# Redesigning a nanobody against a virulence factor domain-containing protein

The target was a virulence factor domain-containing protein from Pseudomonadota.

Target sequence: MARVQILRWQEIPSMVEARDDSDTKKIQLSDRFQALIDEAAMRRELAGTDAYLEEWNKSPAEEREGSAVDVVKEVAEQIEAQFVEIRDQALK

Starting nanobody, numbered sequentially along the chain: EVQLVESGGGLVQPGGSLRLSCAASGFTVSKYSVGWFRQAPGQEREFVALIFAPGDDTDYSDSARGRFTISRDNAKNTVYLQMNSLKPEDTGVYFCAASRKPYGTRLKYYDYWGQGTQVTVSS

A model of the two together, with the target as the first chain:
């Protein structure tokens, strides 16, 4: 079993973290996610403000079957596959 | 004005230890991602360790994990890198860097850089 959390700016993911009894593994998502965060922050009028920094958060932890190394890869791939949906929701 | 000043480098024998300090001014280290990078002569800078804002969580390169510990003293606005079990391949200039993005191992995510402190591991 591994515990999974997503580092996000508001709702937009940036990094996946998975922990099991032995390891903690982290994968930084592709650059397009940070580009999306920058665009959303500009549109929401938070870019360059202290409030922007306050919007970084970790999602509630969820458990998944598997090791930290396998789970972190699987979750990151799932999020990468959802980029268009995530972008469309973030920018509507 | 944002400034990062590294200190604590030096010459040490293999197996030895050093503690690097990164003193920050012009921003609060607890709100930023702060990382250590290193550069051997003729090589590109490479990620060593970072500490980031939500919960003082950390990450390390594979070569640093288990030997190096990054930490933060918010009262002194300073980040440390404790380096144990040093090897000759750890030789290089160590740079402290800061970013408004709370996580990143890539150089391009870091906006502010110190001047570096030399670490030399040799017998």
């Amino acid at each position: 079993m591994a515990r999974v959390q997503i580092l996000r700016w508001q709702e937009i993911p940036s990094m996946v973290e998975a922990r099991d009894d032995s390891d903690t593994k982290k994968i930084q998502l592709s650059d397009r996610f940070q580009a999306l965060i920058d665009e959303a922050a500009m549109r929401r009028e938070l870019a360059g403000t202290d409030a922007y920094l306050e919007e970084w958060n970790k999602s509630p932890a969820e458990e998944r079957e598997g090791s930290a190394v396998d789970v972190v890869k699987e979750v990151a791939e799932q999020i990468e596959a959802q980029f268009v949906e995530i972008r469309d929701q973030a920018l509507k | 004005e944002v400034q990062l000043v590294e200190s604590g480098g030096g010459l040490v024998q293999p197996g030895g230890s050093l503690r690097l300090s990164c003193a920050a001014s012009g921003f609060t280290v607890s709100k930023y991602s702060v990382g250590w990078f290193r550069q051997a002569p003729g090589q590109e800078r490479e990620f060593v360790a970072l500490i980031f804002a939500p919960g003082d969580d950390t990450d390390y390169s594979d070569s640093a994990r288990g030997r190096f510990t990054i930490s933060r003293d918010n009262a002194k606005n300073t980040v440390y890198l404790q380096m144990n079990s040093l090897k000759p391949e750890d030789t290089g200039v160590y740079f402290c860097a800061a970013s408004r993005k709370p996580y990143g191992t890539r150089l391009k995510y870091y906006d502010y850089w110190g001047q570096g402190t030399q670490v030399t591991v040799s017998s």

All structures and outcomes here were computed predictions, and none was checked by experiment.

## The CDR loops around target Met15 and Asp31

The first trial assessed Lys31Trp with Arg106Thr in the binder, and the predicted verdict was a loss. Lys31 in CDR1 had only grazed target Leu53, whereas Arg106 in CDR3 had formed a salt bridge with target Asp31, which threonine cannot make. The variant could not be placed reliably on the target, and the starting design remained the current lead.

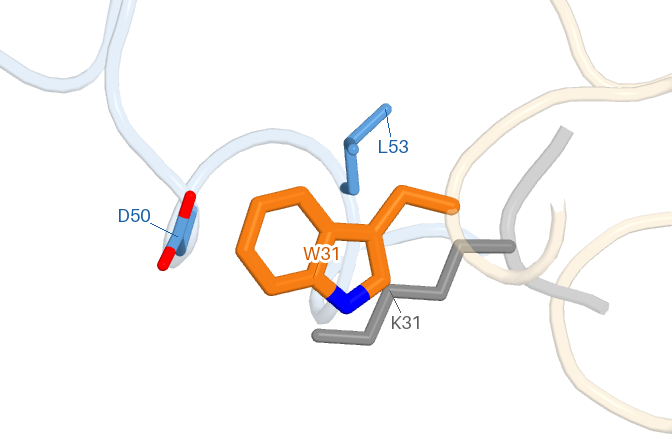
Lys31Trp near target Asp50 and Leu53, with the old side chain gray, the new one orange and target residues blue. The close-ups each come from a single predicted structure, whose polar contacts are dashed; the discussion ignores those that don't recur across predictions.

Phe52Ile with Arg106Ser was predicted to be unfavorable for binding. The Phe52 ring in CDR2 had rested against target Met15 and Lys26. Isoleucine kept the hydrophobicity without the flat face, and serine removed a charge beside target Asp31. With no dependable pose, either could have been responsible.

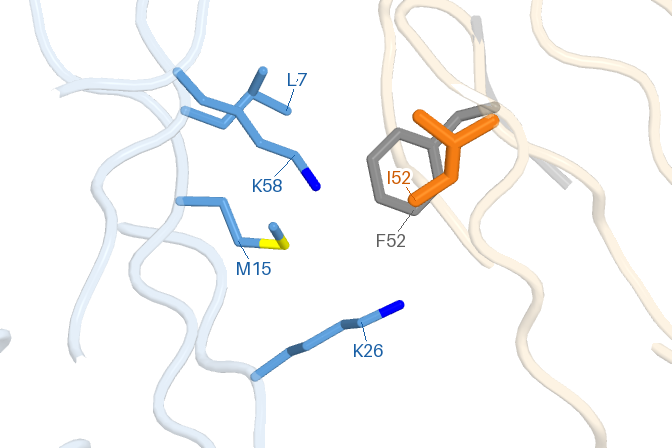
Phe52Ile beside target Leu7, Met15, Lys26 and Lys58.

The next trial looked at Tyr103Asp with Tyr109Arg, and the predicted call was reduced binding. Both CDR3 tyrosines had lain against target Gln28. Tyr103 had also covered target Met15 and Lys26, while Tyr109 hydrogen-bonded to target Asp31. No reliable complex emerged, perhaps because charged side chains replaced that aromatic packing poorly.

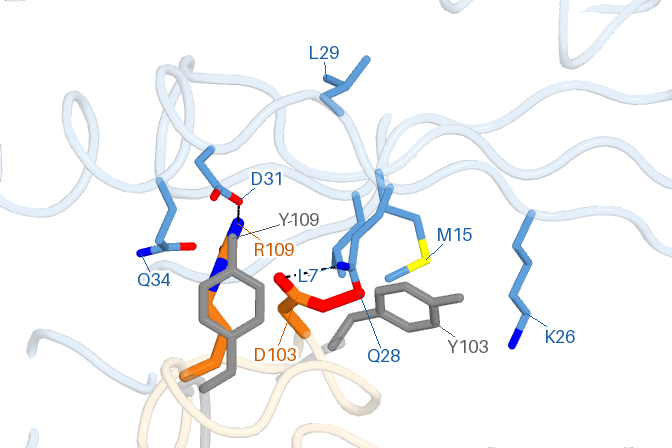
Tyr103Asp and Tyr109Arg with target Met15, Lys26, Gln28 and Asp31.

Through Thr58Glu, Tyr103Thr, Arg106Lys and Lys108Tyr, the binder's predicted affinity fell. Thr58 in CDR2 had made a backbone hydrogen bond to target Lys26, and both Arg106 and Lys108 had paired with target Asp31. The variant gave up one of those charges along with the Tyr103 ring, and its placement was uncertain.

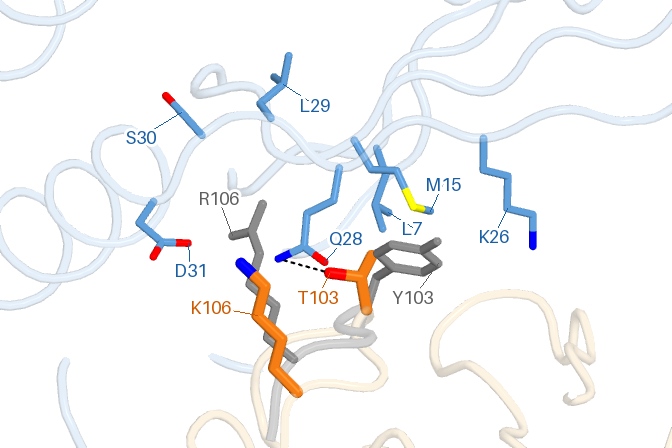
Tyr103Thr and Arg106Lys with target Met15, Gln28 and Asp31.

When Pro54Ala, Asp56Gly, Thr58Glu and Ser99Gly were introduced, the computed verdict was impairment. Pro54 had only brushed target Leu7 and Lys58, and binder Asp56 and Ser99 had no lasting contacts, so the interface offered little explanation. Losing a proline and adding glycines may have loosened the loops, but there was no trustworthy pose to inspect.

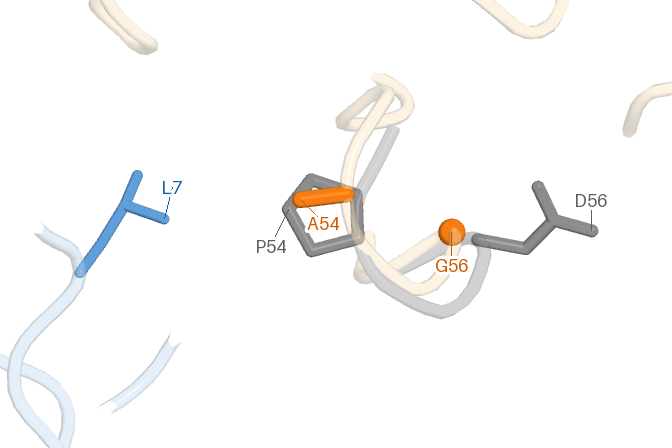
Pro54Ala and Asp56Gly near target Leu7, with the variant laid onto the earlier design's pose.

Lys101His with Tyr103Leu was annotated as affinity-reducing in the prediction. Lys101 in CDR3 had leaned on target Gln34, and histidine is shorter and usually uncharged. Leucine kept position 103 hydrophobic, yet the pair gave no convincing complex, hinting that ring shape or reach mattered.

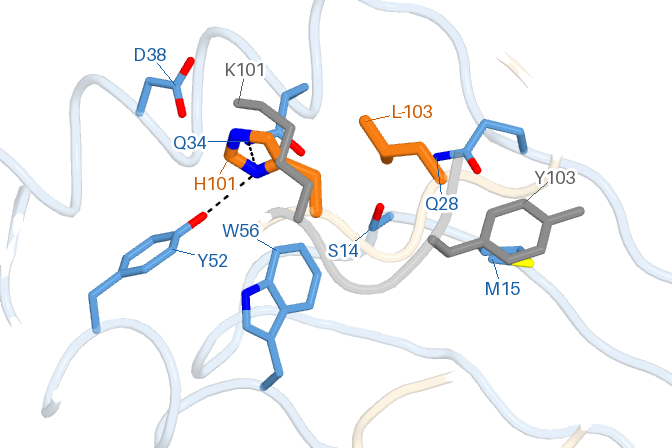
Lys101His and Tyr103Leu with target Met15, Gln28, Gln34 and Asp38.

For Pro54Trp, Asp59Tyr, Tyr103Glu and Arg106Leu, the modelled verdict was a loss. Bulky rings replaced marginal CDR2 contacts, including the light touch of Asp59 on target Lys26. Meanwhile CDR3 lost its ring over target Met15 and a charge beside target Asp31. The pose was unresolved, and these effects could not be separated.

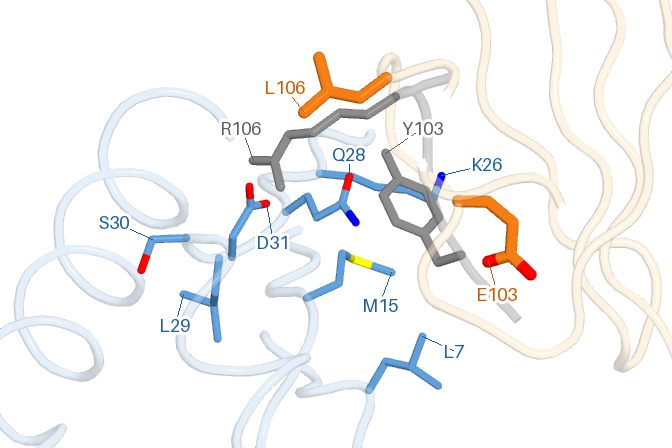
Tyr103Glu and Arg106Leu near target Met15, Gln28 and Asp31, with the variant laid onto the earlier design's pose.

## CDR2 along the target strands, and neighboring CDR3 residues

Gly55Pro with Thr58Glu was predicted to be neutral for binding. Proline reached target Lys58, where glycine had made no steady contact, and Glu58 kept the backbone hydrogen bond to target Lys26. A main-chain bond can survive a new side chain, so Thr58Glu was probably not the main cause of the earlier losses. Neither change was kept.

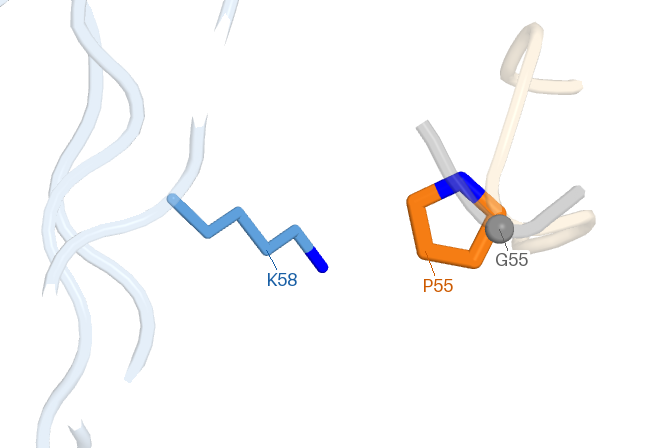
Gly55Pro beside target Lys58.

Thr105His with Arg106Ser came next, and the prediction called for weaker binding. Thr105 in CDR3 had skimmed target Gln28. A larger histidine might have crowded that spot, while serine again removed a salt bridge to target Asp31, but the variant's position was too uncertain to tell.

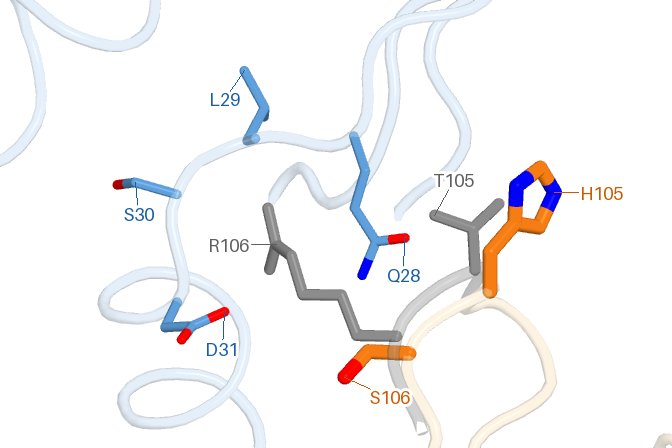
Thr105His and Arg106Ser with target Gln28, Leu29, Ser30 and Asp31.

Modified through Thr58Asn, Asp59Thr, Tyr103Thr and Tyr109Asp, the binder fell in computed affinity. Both tyrosines against target Gln28 were gone, and an acid replaced the group that had hydrogen-bonded to target Asp31. Lost packing and charge repulsion were plausible causes, though no reliable pose showed them.

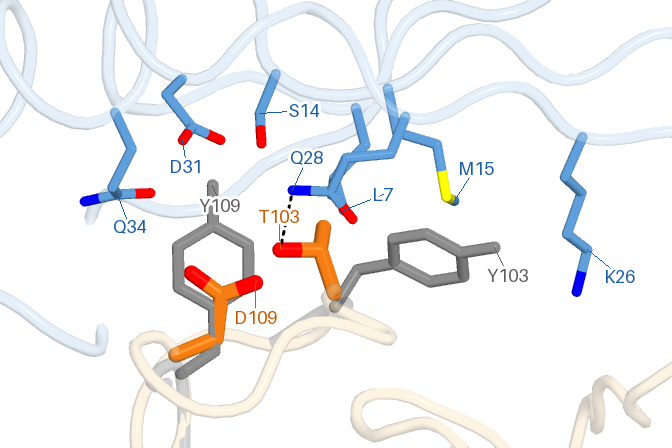
Tyr103Thr and Tyr109Asp with target Met15, Gln28, Asp31 and Gln34.

With Phe52Tyr, Thr58Glu, Arg106Gly and Tyr110Phe introduced, binding was expected to be impaired. Binder Tyr110 had no steady contact to lose. Likelier costs were a hydroxyl on the ring that had met target Met15 and removal of the Arg106 side chain. The complex was again poorly defined, and the starting design was still the current lead.

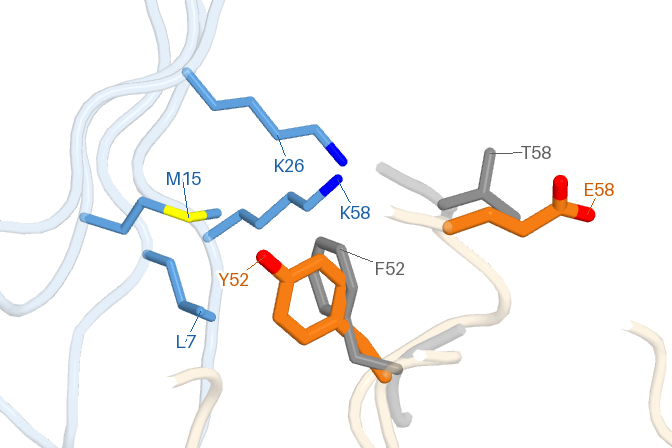
Phe52Tyr and Thr58Glu with target Leu7, Met15, Lys26 and Lys58.

## The target helix bearing Asp31, Gln34 and Asp38

The computed annotation for Gly55Leu with Lys101Arg was affinity-enhancing. Leu55 settled against target Asn57 and Lys58, a surface glycine had left unused. Arg101 kept lysine's contact with target Gln34 and added a salt bridge to target Asp38, plausibly through its longer reach.

Elsewhere, binder Lys31 paired with target Asp50, binder Phe52 and Tyr103 exchanged packing against target Lys26 for Leu7, and binder Arg100 lost its hydrogen bond to the backbone of target Thr49. The two changes shared the credit and were carried forward in the current lead.

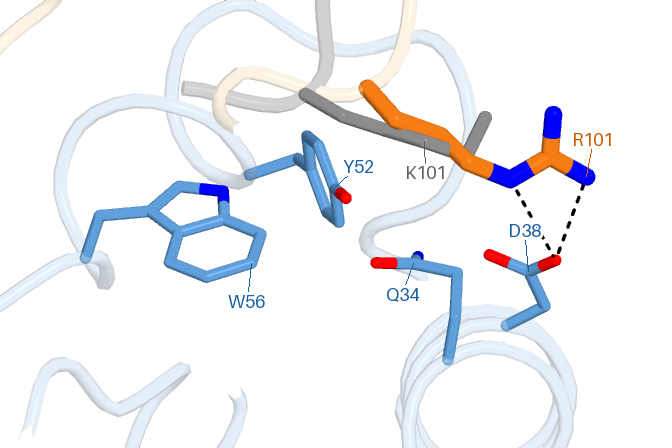
Lys101Arg with target Gln34, Asp38, Tyr52 and Trp56.

Asp59Ser with Tyr109Ala was assessed against this new lead, and the predicted verdict was a large loss. Binder Asp59 had by then lain against target Lys26, while Tyr109 had covered target Gln28 and Gln34 and hydrogen-bonded to Asp31. Alanine offers neither ring nor hydroxyl, which seemed the likelier cost, although the change was not isolated and the variant had no credible pose.

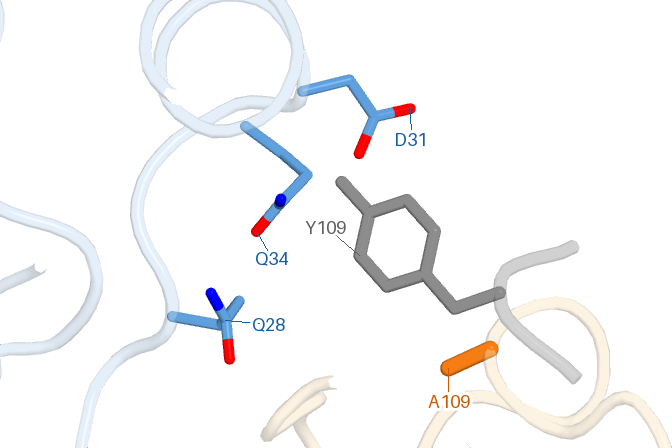
Tyr109Ala with target Gln28, Asp31 and Gln34.

Pro102Gly with Gly104Gln was modelled as favorable for binding. Gly102 gave up proline's packing against target Trp56, only brushing it and target Tyr52. Gln104 hydrogen-bonded to target Gln34, whereas glycine had merely grazed target Gln28. Binder Phe52 also gained contact with target Trp56, and Tyr103 made a backbone hydrogen bond to target Gln28, though both tyrosines stopped packing against that residue. Moving the flexible glycine may have let CDR3 reseat itself. Both changes entered the current lead.

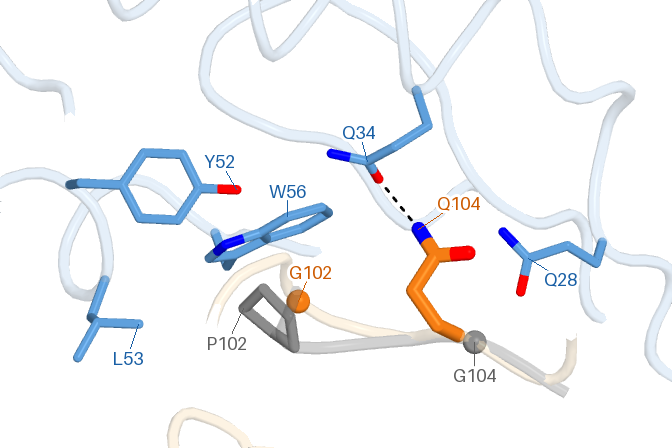
Pro102Gly and Gly104Gln with target Gln28, Gln34, Tyr52 and Trp56.

## CDR3 between target Gln34 and Leu53

The following trial examined Val34Met, Ser99Val, Arg100Phe and Gln104Leu, and the predicted call was reduced binding. Leu104 touched target Gln34 but could not keep glutamine's hydrogen bond, and the backbone bond from Tyr103 to target Gln28 also disappeared. Little seemed to compensate: Phe100, like arginine before it, only skimmed target Tyr52 and Leu53, and binder positions 34 and 99 made no steady contact. The set was dropped.

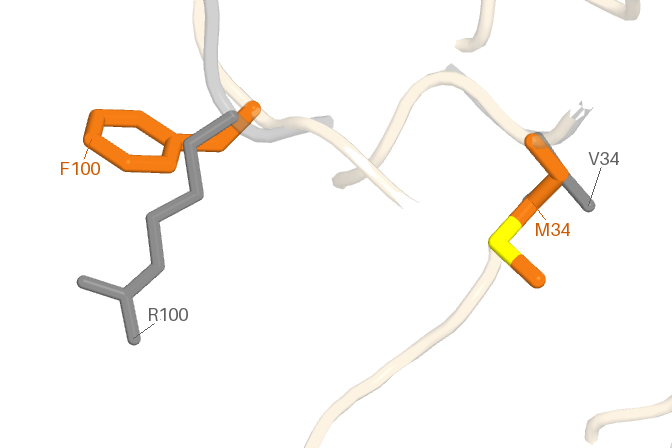
Arg100Phe and Val34Met, with no target residue close enough to be drawn.

Through Arg101Tyr and Tyr109Arg, a ring and a charge traded places, and predicted affinity held about steady. Tyr101 lay against target Gln34 and Asp38 without the former salt bridge, while Arg109 bridged to both target Asp31 and Asp38. Binder Arg106 gave up its bridge to Asp31 and hydrogen-bonded to target Gln28. The acidic helix apparently accepted positive charge from either position. The current lead was unchanged.

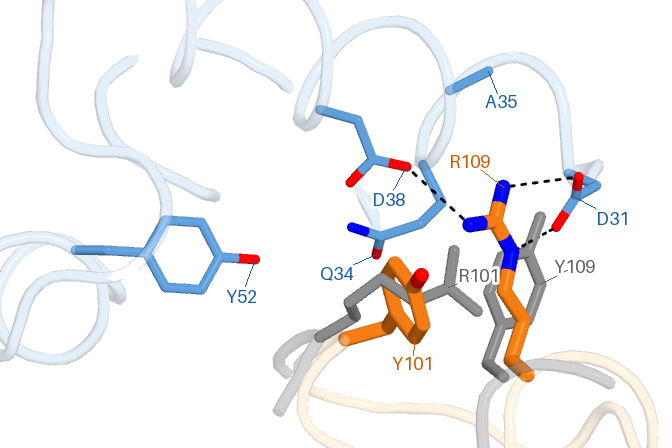
Arg101Tyr and Tyr109Arg with target Asp31, Gln34 and Asp38.

When Gly102Val and Tyr103Gln were introduced, the expected result was impaired binding. Val102 restored packing against target Trp56. Gln103 kept contact with target Leu7 and the backbone bond to target Gln28, but lost target Met15. Binder Phe52 and Leu55 also came away from target Leu7 and Asn57, respectively. A narrow polar side chain probably covered this hydrophobic patch less well than a ring, and the pair was not kept.

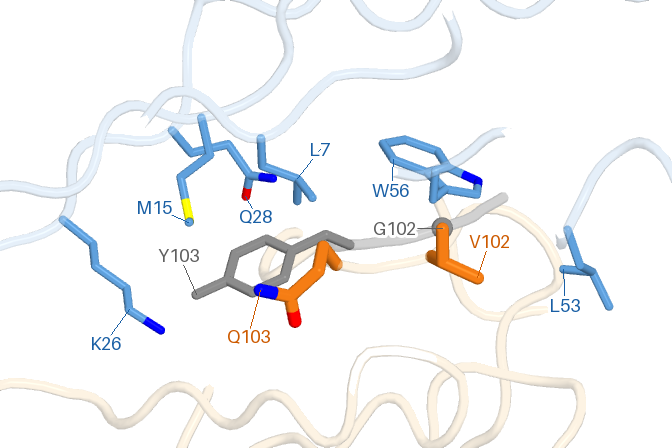
Gly102Val and Tyr103Gln with target Leu7, Met15, Gln28 and Trp56.

Val29Phe, Val34Met, Asp56Gly and Arg100Phe together were predicted to be strongly affinity-enhancing, and became part of the current lead. Phe100 nestled against target Gly48, Tyr52 and Leu53, a largely nonpolar surface that arginine had hardly engaged. The other three positions had no steady target contact before or after, and binder Arg106 lost its salt bridge to target Asp31.

Arg100Phe and Val34Met had also appeared in a losing variant, where the ring made only glancing contact. Its seating therefore seemed to depend on context, perhaps on retaining binder Ser99 and Gln104, or on Phe29 and Gly56 reshaping the loops.

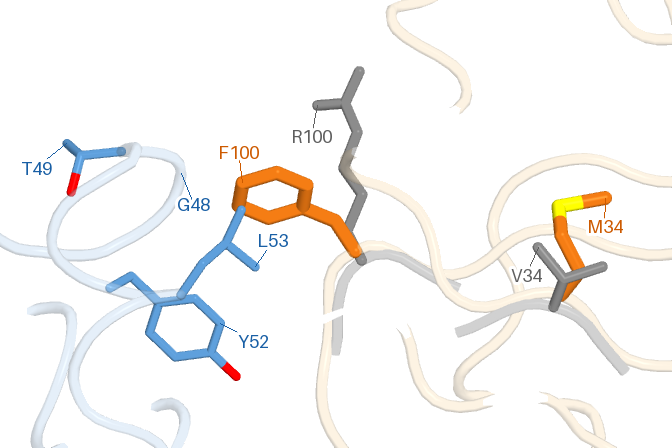
Arg100Phe and Val34Met with target Gly48, Thr49, Tyr52 and Leu53.

## The whole interface

This last variant was the best overall, with a confidently modelled interface and far better predicted binding than the start. It carried Val29Phe, Val34Met, Gly55Leu, Asp56Gly, Arg100Phe, Lys101Arg, Pro102Gly and Gly104Gln.

Final sequence: EVQLVESGGGLVQPGGSLRLSCAASGFTFSKYSMGWFRQAPGQEREFVALIFAPLGDTDYSDSARGRFTISRDNAKNTVYLQMNSLKPEDTGVYFCAASFRGYQTRLKYYDYWGQGTQVTVSS

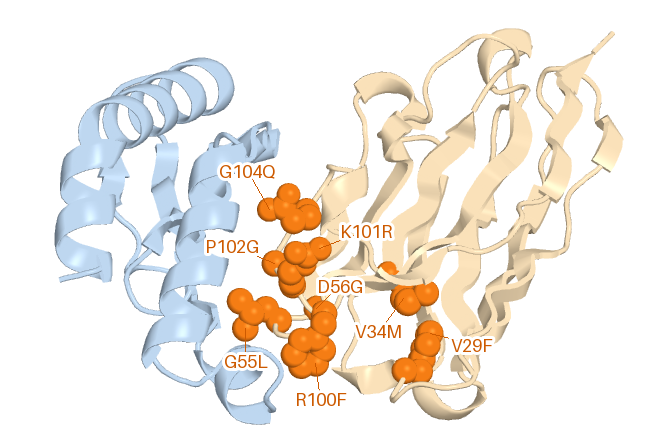
The final complex, with the target pale blue, the binder pale orange and side chains that differ from the start as orange spheres.

The predictions favored aromatic binder residues over the target's hydrophobic patches: Phe52 against Leu7 and Trp56, Tyr103 against Leu7 and Met15, and a well-seated Phe100 against Gly48, Tyr52 and Leu53. Binder Leu55 extended the packing to target Asn57 and Lys58.

Toward the target's acids they favored positive charge, with binder Lys31 at Asp50, Arg101 at Asp38 and Lys108 at Asp31. Hydrogen-bonding side chains completed that face: Gln104, alongside a flexible Gly102, at target Gln34, and Tyr109 at target Asp31. Arginine was tolerated at binder position 109 when tyrosine took position 101.

The predictions disfavored variants with a nonaromatic residue at binder position 103, alanine or aspartate at 109, or leucine at 104. Every variant replacing Phe52 or Arg106 also fared worse. The final Arg106 lay against target Asp31 and hydrogen-bonded to the backbone of target Leu29, so its value may have gone beyond its original salt bridge. Because every trial combined changes, these preferences were inferences from combinations, and none was established for a single residue alone.